# Substitutions in a minibinder against an Agromyces ACT domain protein

The target is an ACT domain-containing protein from Agromyces. Its binding site combines an exposed strand edge with a neighbouring loop that leads into a helix.

Target sequence: MAKDLLVTLEDQPGEGARLGEALGNAGVNIEGLCAIMDGGTGTVHVLVDDVAGARTALEGAGLTIEAETDVIVSPPLPDPDLDTPGRFGAMARAIADAGINITLVYVASRNRVVLATSDNQRATQLLQSMM

Starting minibinder, 74 residues: DRLRELIEEALREAGVDPDDVDIDQVIDYAMDFIYPEFDEDDLDGVEVDAFRNEKGDLVIVIALDGFQFVRIIN

Here is the predicted structure of the unmutated complex.
Amino acid sequence: MAKDLLVTLEDQPGEGARLGEALGNAGVNIEGLCAIMDGGTGTVHVLVDDVAGARTALEGAGLTIEAETDVIVSPPLPDPDLDTPGRFGAMARAIADAGINITLVYVASRNRVVLATSDNQRATQLLQSMM
Amino acid sequence: DRLRELIEEALREAGVDPDDVDIDQVIDYAMDFIYPEFDEDDLDGVEVDAFRNEKGDLVIVIALDGFQFVRIIN
């Protein structure tokens, strides 16, 4: 099962390569990655299918995993309408109207949407009813 | 270099002079995360956007299938 790992990096060249090489050398598949580099620290969210393998590889490379989060991963969305601004907005509004907070969102490979919420079970049911 | 051209275009559309930004550093950081799947010269499908947030920081977003890189310049 895929999980999101939160990793912090120093904001300098080579840190992302160190992360990617550690996971690749361990045979861990990266399903998606979102990195934010703001001049102070680098924050990386990475979606993996082998959490135990990723933990071992990252710690072996001297990288710290700050958090592990269960996430909702959509099916691959074949329609370019995923990139249409209103579709995400409609999803976010529906989740907010149900009193559920979105704490994380990004896009995984093959146009899959990745979400973490304050109540993933209810969010999943709600999003399925909209399909 | 297509990535450089995309960054420069996004900066100009945001009202930012590309000469005011260390674009080479932005590219180097982004490539650290995406290099295993693409080399620097073959970035078909990459999208770049730039804007100022509410604090006035310059935000550069580089996106590729399953990889998103955000550089915030204060």

The binder's third strand pairs with the target strand from Leu33 to Met37, while its second helix lies against target residues Asp11 to Ala17. All structures and binding effects here are computed predictions rather than laboratory measurements. Each mutant is built on the running best, initially the starting design, and compared with it.

1. D65H/Q68H. Binder Asp65 touches target Ser109 and hydrogen-bonds to the Arg110 backbone, while binder Gln68 pairs with the target strand and contacts Cys34 and Val107. Incorporating both histidines is predicted to reduce affinity, so they are dropped. His68 keeps the glutamine's contacts, but His65 loses the hydrogen bond and only grazes Ser109. Either substitution could be responsible.

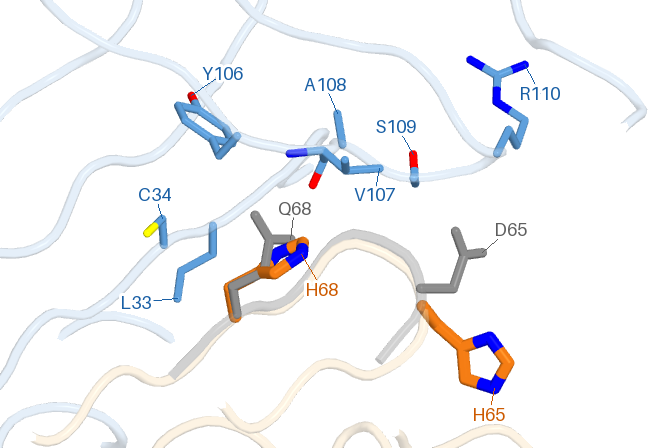
D65H/Q68H near target Cys34, Val107, Ser109 and Arg110, with old side chains in gray, new ones in orange and target residues in blue. Here and below, any dashes link polar atoms that lie close in one sampled model; the text follows the consensus of the predictions, so the two can differ.

2. E47Y. Glu47, on the binder's first strand, has no lasting contact with the target. Introducing tyrosine keeps predicted affinity about the same, and the running best stands. Tyr47 also makes no steady contact, probably because it lies too far from the site.

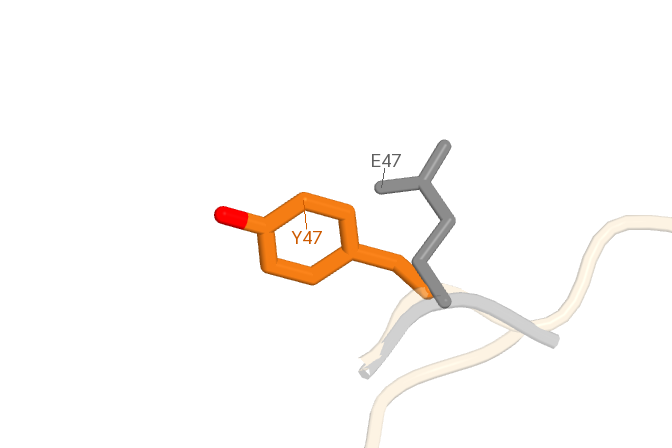
E47Y, with no target residue near enough to draw.

3. R71V. Binder Arg71 forms a salt bridge with target Asp11 and rests against Met37. Predicted affinity after the substitution is essentially unchanged, and arginine stays. Valine gives up the salt bridge and only brushes Met37, and binder Tyr29 loses contacts with the target loop. The contacts do not explain why this costs so little.

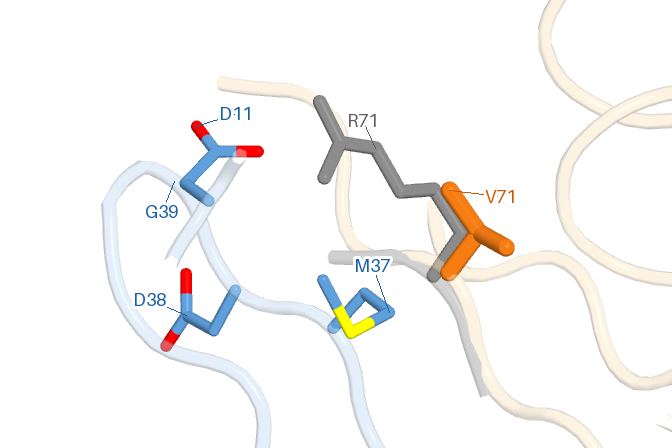
R71V beside target Asp11, Met37 and Asp38.

4. G66L/I72H. Gly66, in a binder loop, makes a backbone hydrogen bond with target Leu33, and binder Ile72 lies against target Ile36 and Asp38. The predicted effect on binding is negative, and neither is kept. Leu66 reaches target Glu31 and Gly32, but His72 loses Ile36 and binder Asp65 lets go of the target. Those losses may outweigh the added contact.

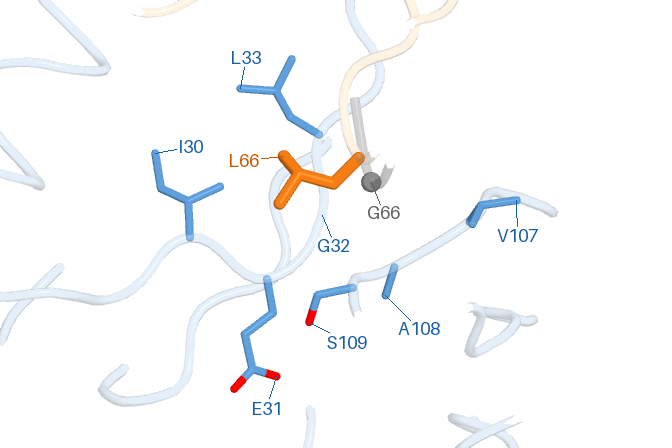
G66L near target Glu31, Gly32 and Leu33.

5. Y29R. Tyr29, on the binder's second helix, lies along target Asp11, Gln12 and Pro13 and hydrogen-bonds to the Asp11 backbone. The sequence containing Y29R is predicted to bind more tightly and becomes the running best. Arginine preserves those contacts and adds a salt bridge to Asp11. It probably helps because its long side chain still covers the loop while bringing a positive charge to the carboxylate.

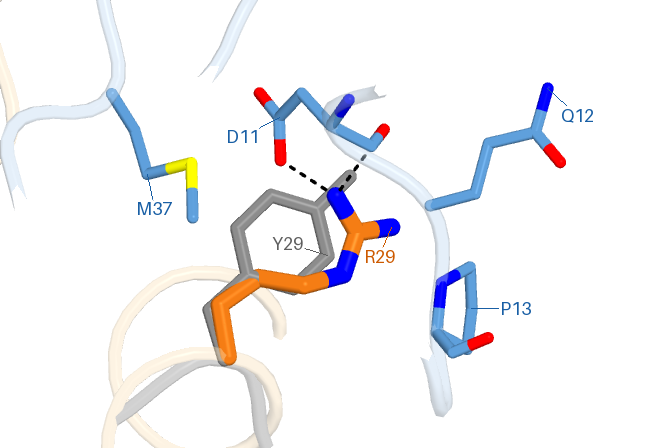
Y29R beside target Asp11, Gln12 and Pro13.

6. D32L/F67I. Binder Asp32 hydrogen-bonds to the backbone of target Gly14 and Ala17, and binder Phe67 touches target Ile30 and Leu33. The pair is expected to make a looser binder than the running best and is discarded. Leu32 loses the hydrogen bonds, and Ile67 retains only Leu33. Aspartate suits the exposed backbone amides at the start of a helix, so its removal is a plausible cause, though the smaller side chain at 67 may contribute.

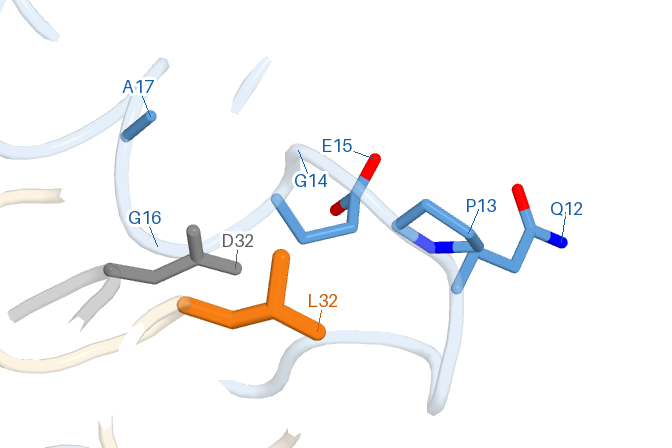
D32L against the target stretch from Gln12 to Ala17.

7. F69P/R71K. On the binder's pairing strand, Phe69 touches target Met37 and Arg71 bridges to target Asp11. Incorporating these substitutions is predicted to reduce affinity sharply, and both are rejected. The mutant cannot be placed reliably on the target, so its contacts are unknown. Proline lacks an amide hydrogen and restricts the backbone, which may disrupt the strand, but its effect is not separated from lysine's.

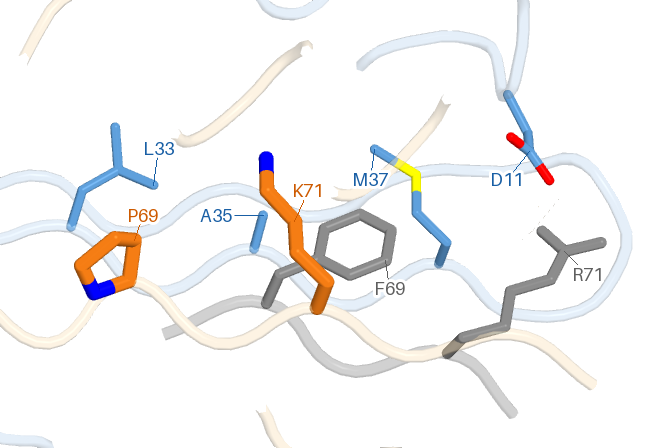
F69P/R71K laid onto the earlier design's pose, near target Asp11, Ala35 and Met37.

8. G66N/F69Y. Binder Gly66 offers only its backbone bond to target Leu33, and binder Phe69 leans on target Met37. Introducing the pair raises predicted affinity, making this the running best. Asn66 hydrogen-bonds to the backbone of target Ile30 and Glu31 and touches Ala108 and Ser109, although neighbouring binder Asp65 loses its contacts. Tyr69 stays on Met37. The new hydrogen bonds are a likely source of the gain, but tyrosine may share the credit.

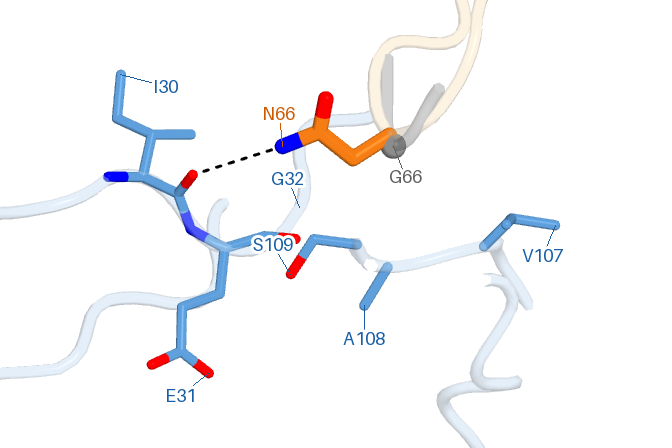
G66N among target Ile30, Glu31, Ala108 and Ser109.

9. D32H/N66Y. Binder Asp32 sits against target Gly14 and Gly16, and binder Asn66 bonds to the backbone of target Ile30 and Glu31. Computed affinity after the change is greatly reduced, so the running best holds. Tyr66 touches the surrounding residues without making asparagine's side-chain hydrogen bonds. His32 still bonds to Gly14 but loses Gly16 and the negative charge. Both positions may need a compact polar group more than a ring.

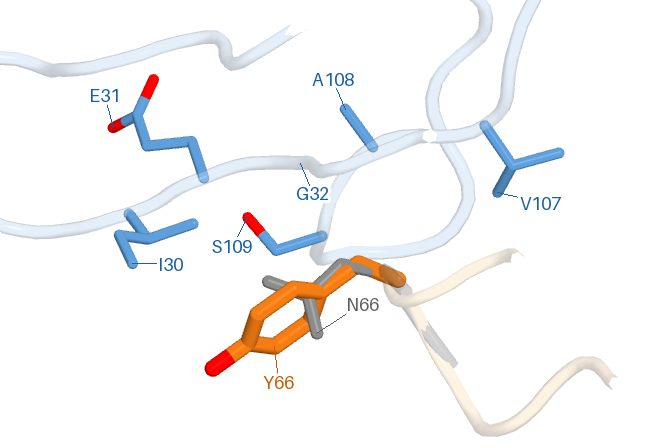
N66Y near target Ile30, Glu31, Gly32 and Ser109.

10. D32M/N66Y. The same binder residues change, Asp32 at the start of the target helix and Asn66 beside target Ile30 and Glu31. The modelled effect on binding is strongly negative, and the mutant is set aside. Met32 only skims the target, and Tyr66 again lacks asparagine's side-chain bonds. Tyrosine is a suspect in both mutants, but so is the loss of aspartate.

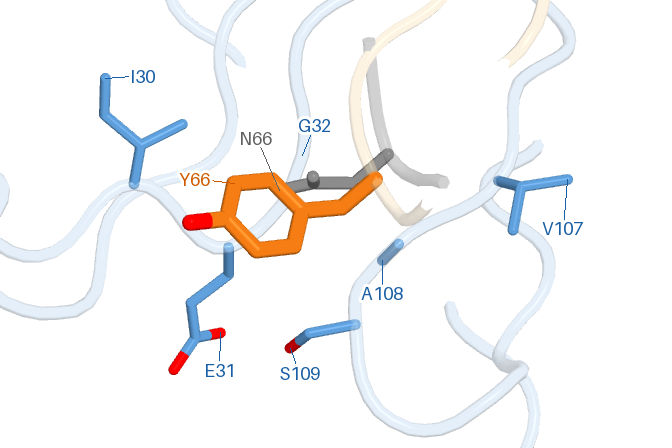
N66Y with target Ile30 to Gly32 and Val107 to Ser109.

11. V70A. Binder Val70 makes backbone hydrogen bonds with target Ala35 and Met37 and touches Ile36. The sequence containing V70A is predicted to bind about as tightly, and valine remains. Alanine keeps all these contacts, suggesting that backbone pairing here does not require a branched side chain.

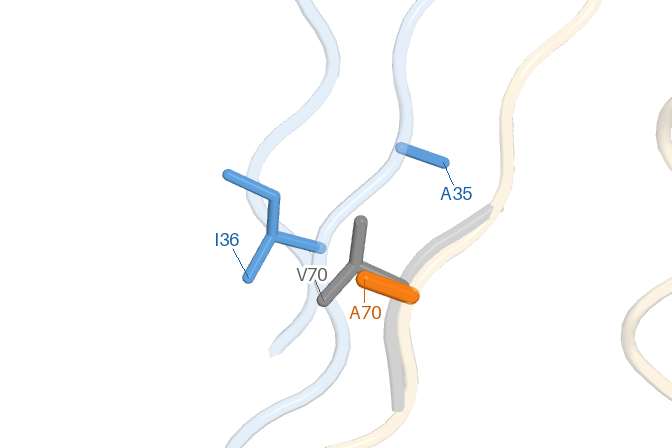
V70A opposite target Ala35 and Ile36.

12. F33M/Q68W. Binder Phe33 sits in a hydrophobic patch formed by target Leu9, Gly16, Leu33, Ala35, Met37 and Val44. Binder Gln68 hydrogen-bonds to the backbone of target Val107. Together the substitutions are expected to give a looser binder, and they are not kept. Met33 misses Met37, Trp68 loses Val107, and binder Asn66 loses its bond to target Ile30. Poorer coverage of the patch and lost hydrogen bonds could both matter.

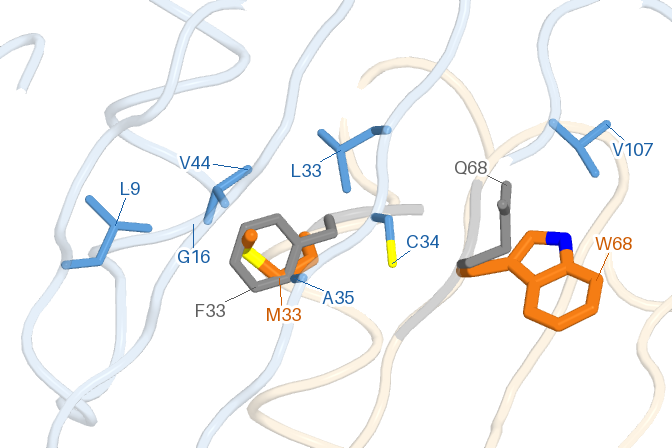
F33M/Q68W near target Leu9, Leu33, Cys34, Val44 and Val107.

13. F33L/N66G. Binder Phe33 spans the hydrophobic patch, and binder Asn66 holds the target backbone at Ile30 and Glu31. Incorporating the smaller residues is predicted to reduce affinity, leaving the running best in place. The new leucine reaches only target Gly16, and Gly66 keeps only its backbone bond. Binder Asp65 regains its original contacts, apparently without making up the difference.

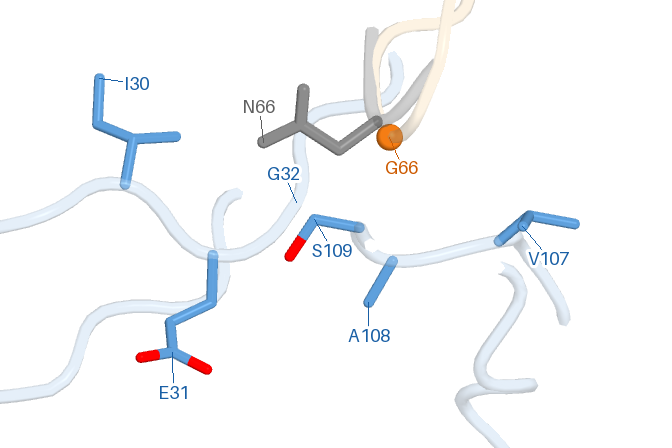
N66G beside target Ile30, Glu31, Ala108 and Ser109.

14. R29V/D32F. Binder Arg29 bridges to target Asp11, while binder Asp32 bonds to target Gly14 and Ala17. Introducing these hydrophobic residues lowers predicted affinity by a wide margin, and neither carries forward. Val29 touches only target Pro13, and Phe32 lies against Pro13, Gly14 and Ala17 without hydrogen bonds. This part of the target seems to need polar partners.

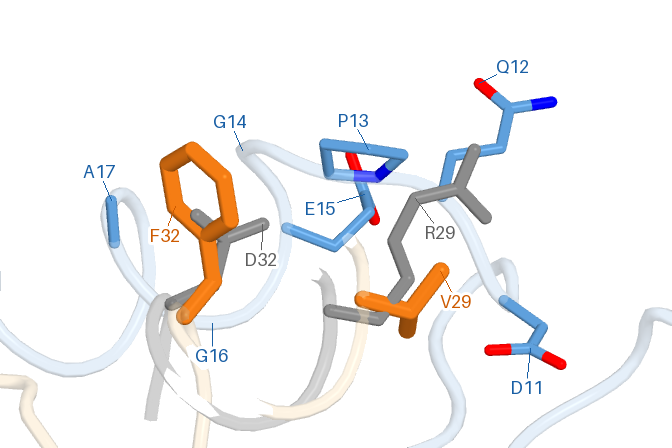
R29V/D32F along the target from Asp11 to Ala17.

15. F33Y. Binder Phe33 contacts the patch that includes target Leu9, Met37 and Val44. Predicted affinity after adding the hydroxyl is about unchanged, and phenylalanine stays. Tyrosine touches the same residues, which suggests that the shared aromatic ring does the work.

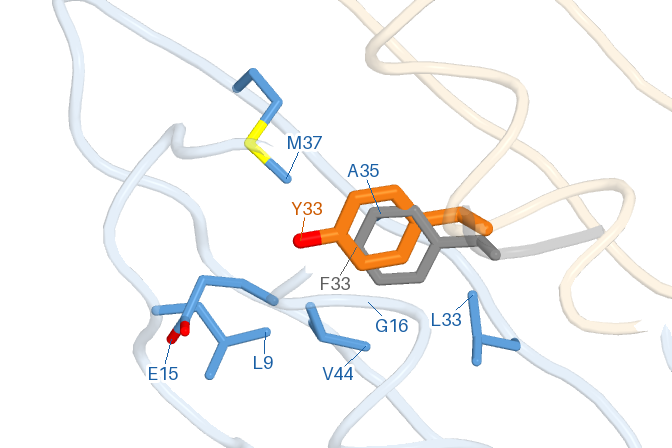
F33Y among target Leu9, Leu33, Ala35, Met37 and Val44.

16. R29L/F67A. Binder Arg29 engages both the side chain and backbone of target Asp11, and binder Phe67 rests on target Leu33. The predicted effect on binding is strongly negative, so both are dropped. Leu29 keeps target Gln12 and Pro13 but loses Asp11, and binder Asp32 loses its bond to target Ala17. Ala67 still touches Leu33. The lost polar contacts probably hurt, though removing the ring may also count.

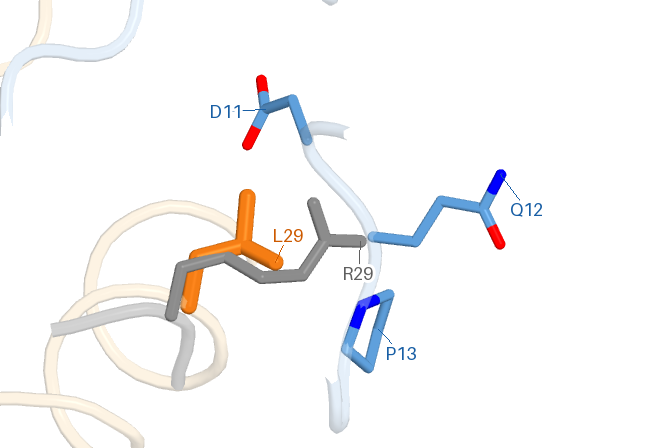
R29L beside target Asp11, Gln12 and Pro13.

17. R29Y/Y69F. This restores the starting residues at binder Arg29, which bridges to target Asp11, and binder Tyr69, which touches target Met37. The pair is expected to make a far looser binder than the running best and is discarded. Tyr29 hydrogen-bonds to Asp11 and makes broad contact but cannot form a salt bridge, while Phe69 keeps Met37. The result fits a preference for positive charge at 29, as in mutant 5, although the hydroxyl at 69 may matter too.

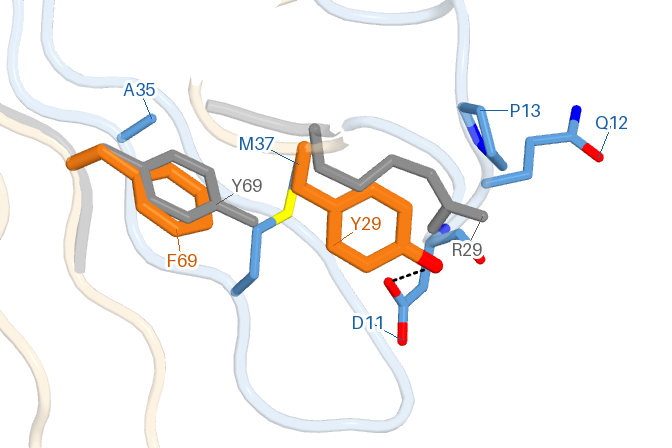
R29Y/Y69F near target Asp11, Pro13 and Met37.

18. D1S/V70I. Asp1, at the binder's N terminus, has no steady target contact, and binder Val70 lies against target Ile36. Incorporating both substitutions is predicted to boost affinity, and the mutant becomes the running best. Ser1 remains out of contact, and Ile70 keeps valine's partners. Its extra carbon may fit Ile36 more snugly, but the contacts do not explain the gain or show which substitution supplies it.

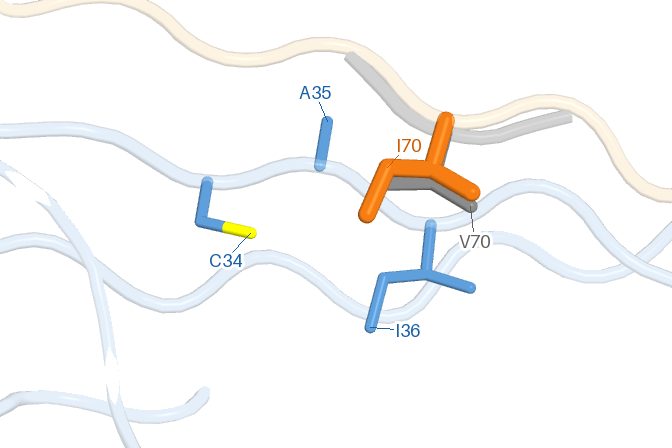
V70I opposite target Cys34, Ala35 and Ile36.

19. I72F. Binder Ile72 pairs its backbone with target Met37 and touches Asp38. Introducing phenylalanine keeps predicted affinity roughly level, so isoleucine stays. Phe72 retains those contacts and also reaches target Ile36, suggesting that extra bulk at this end of the strand adds little.

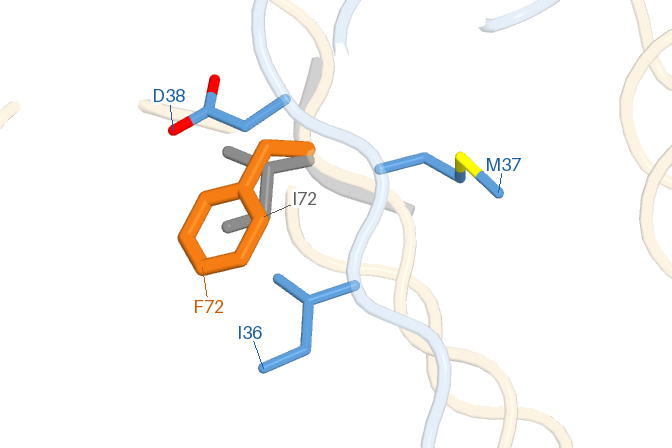
I72F beside target Ile36, Met37 and Asp38.

The best design overall carries D1S/Y29R/G66N/F69Y/V70I. It is predicted to bind far better than the start, with a confidently modelled interface.

Final sequence: SRLRELIEEALREAGVDPDDVDIDQVIDRAMDFIYPEFDEDDLDGVEVDAFRNEKGDLVIVIALDNFQYIRIIN

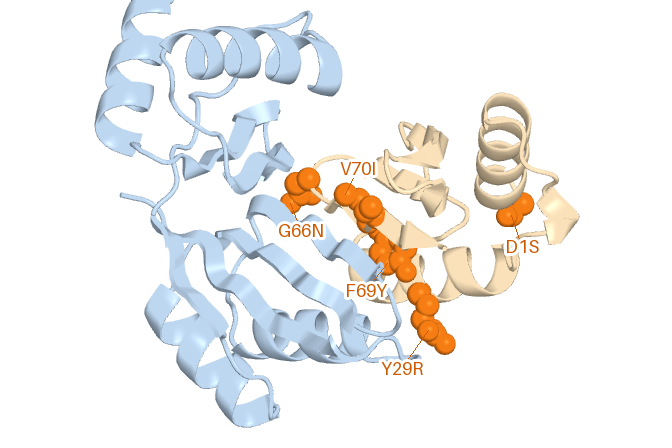
The final complex, with the target in pale blue, the binder in pale orange and side chains that differ from the start as orange spheres.

On the binder's helix, the predictions favor arginine at 29 to pair with target Asp11, aspartate at 32 to meet the start of the target helix, and phenylalanine or tyrosine at 33 to cover the hydrophobic patch. In the binder's loop and third strand, they favor asparagine at 66 and glutamine at 68, whose amides can bond to the target backbone. Phenylalanine at 67, tyrosine at 69 and isoleucine at 70 lie against target Leu33, Met37 and Ile36, respectively. The binder tolerates alanine at 70, valine at 71 and phenylalanine at 72.

The predictions disfavor losing the charges at 29 and 32, nonaromatic residues at 33, bulky replacements at 66 or 68, smaller ones at 67, and proline in the pairing strand. Most of these preferences come from paired substitutions, so the most direct evidence is for arginine opposite target Asp11.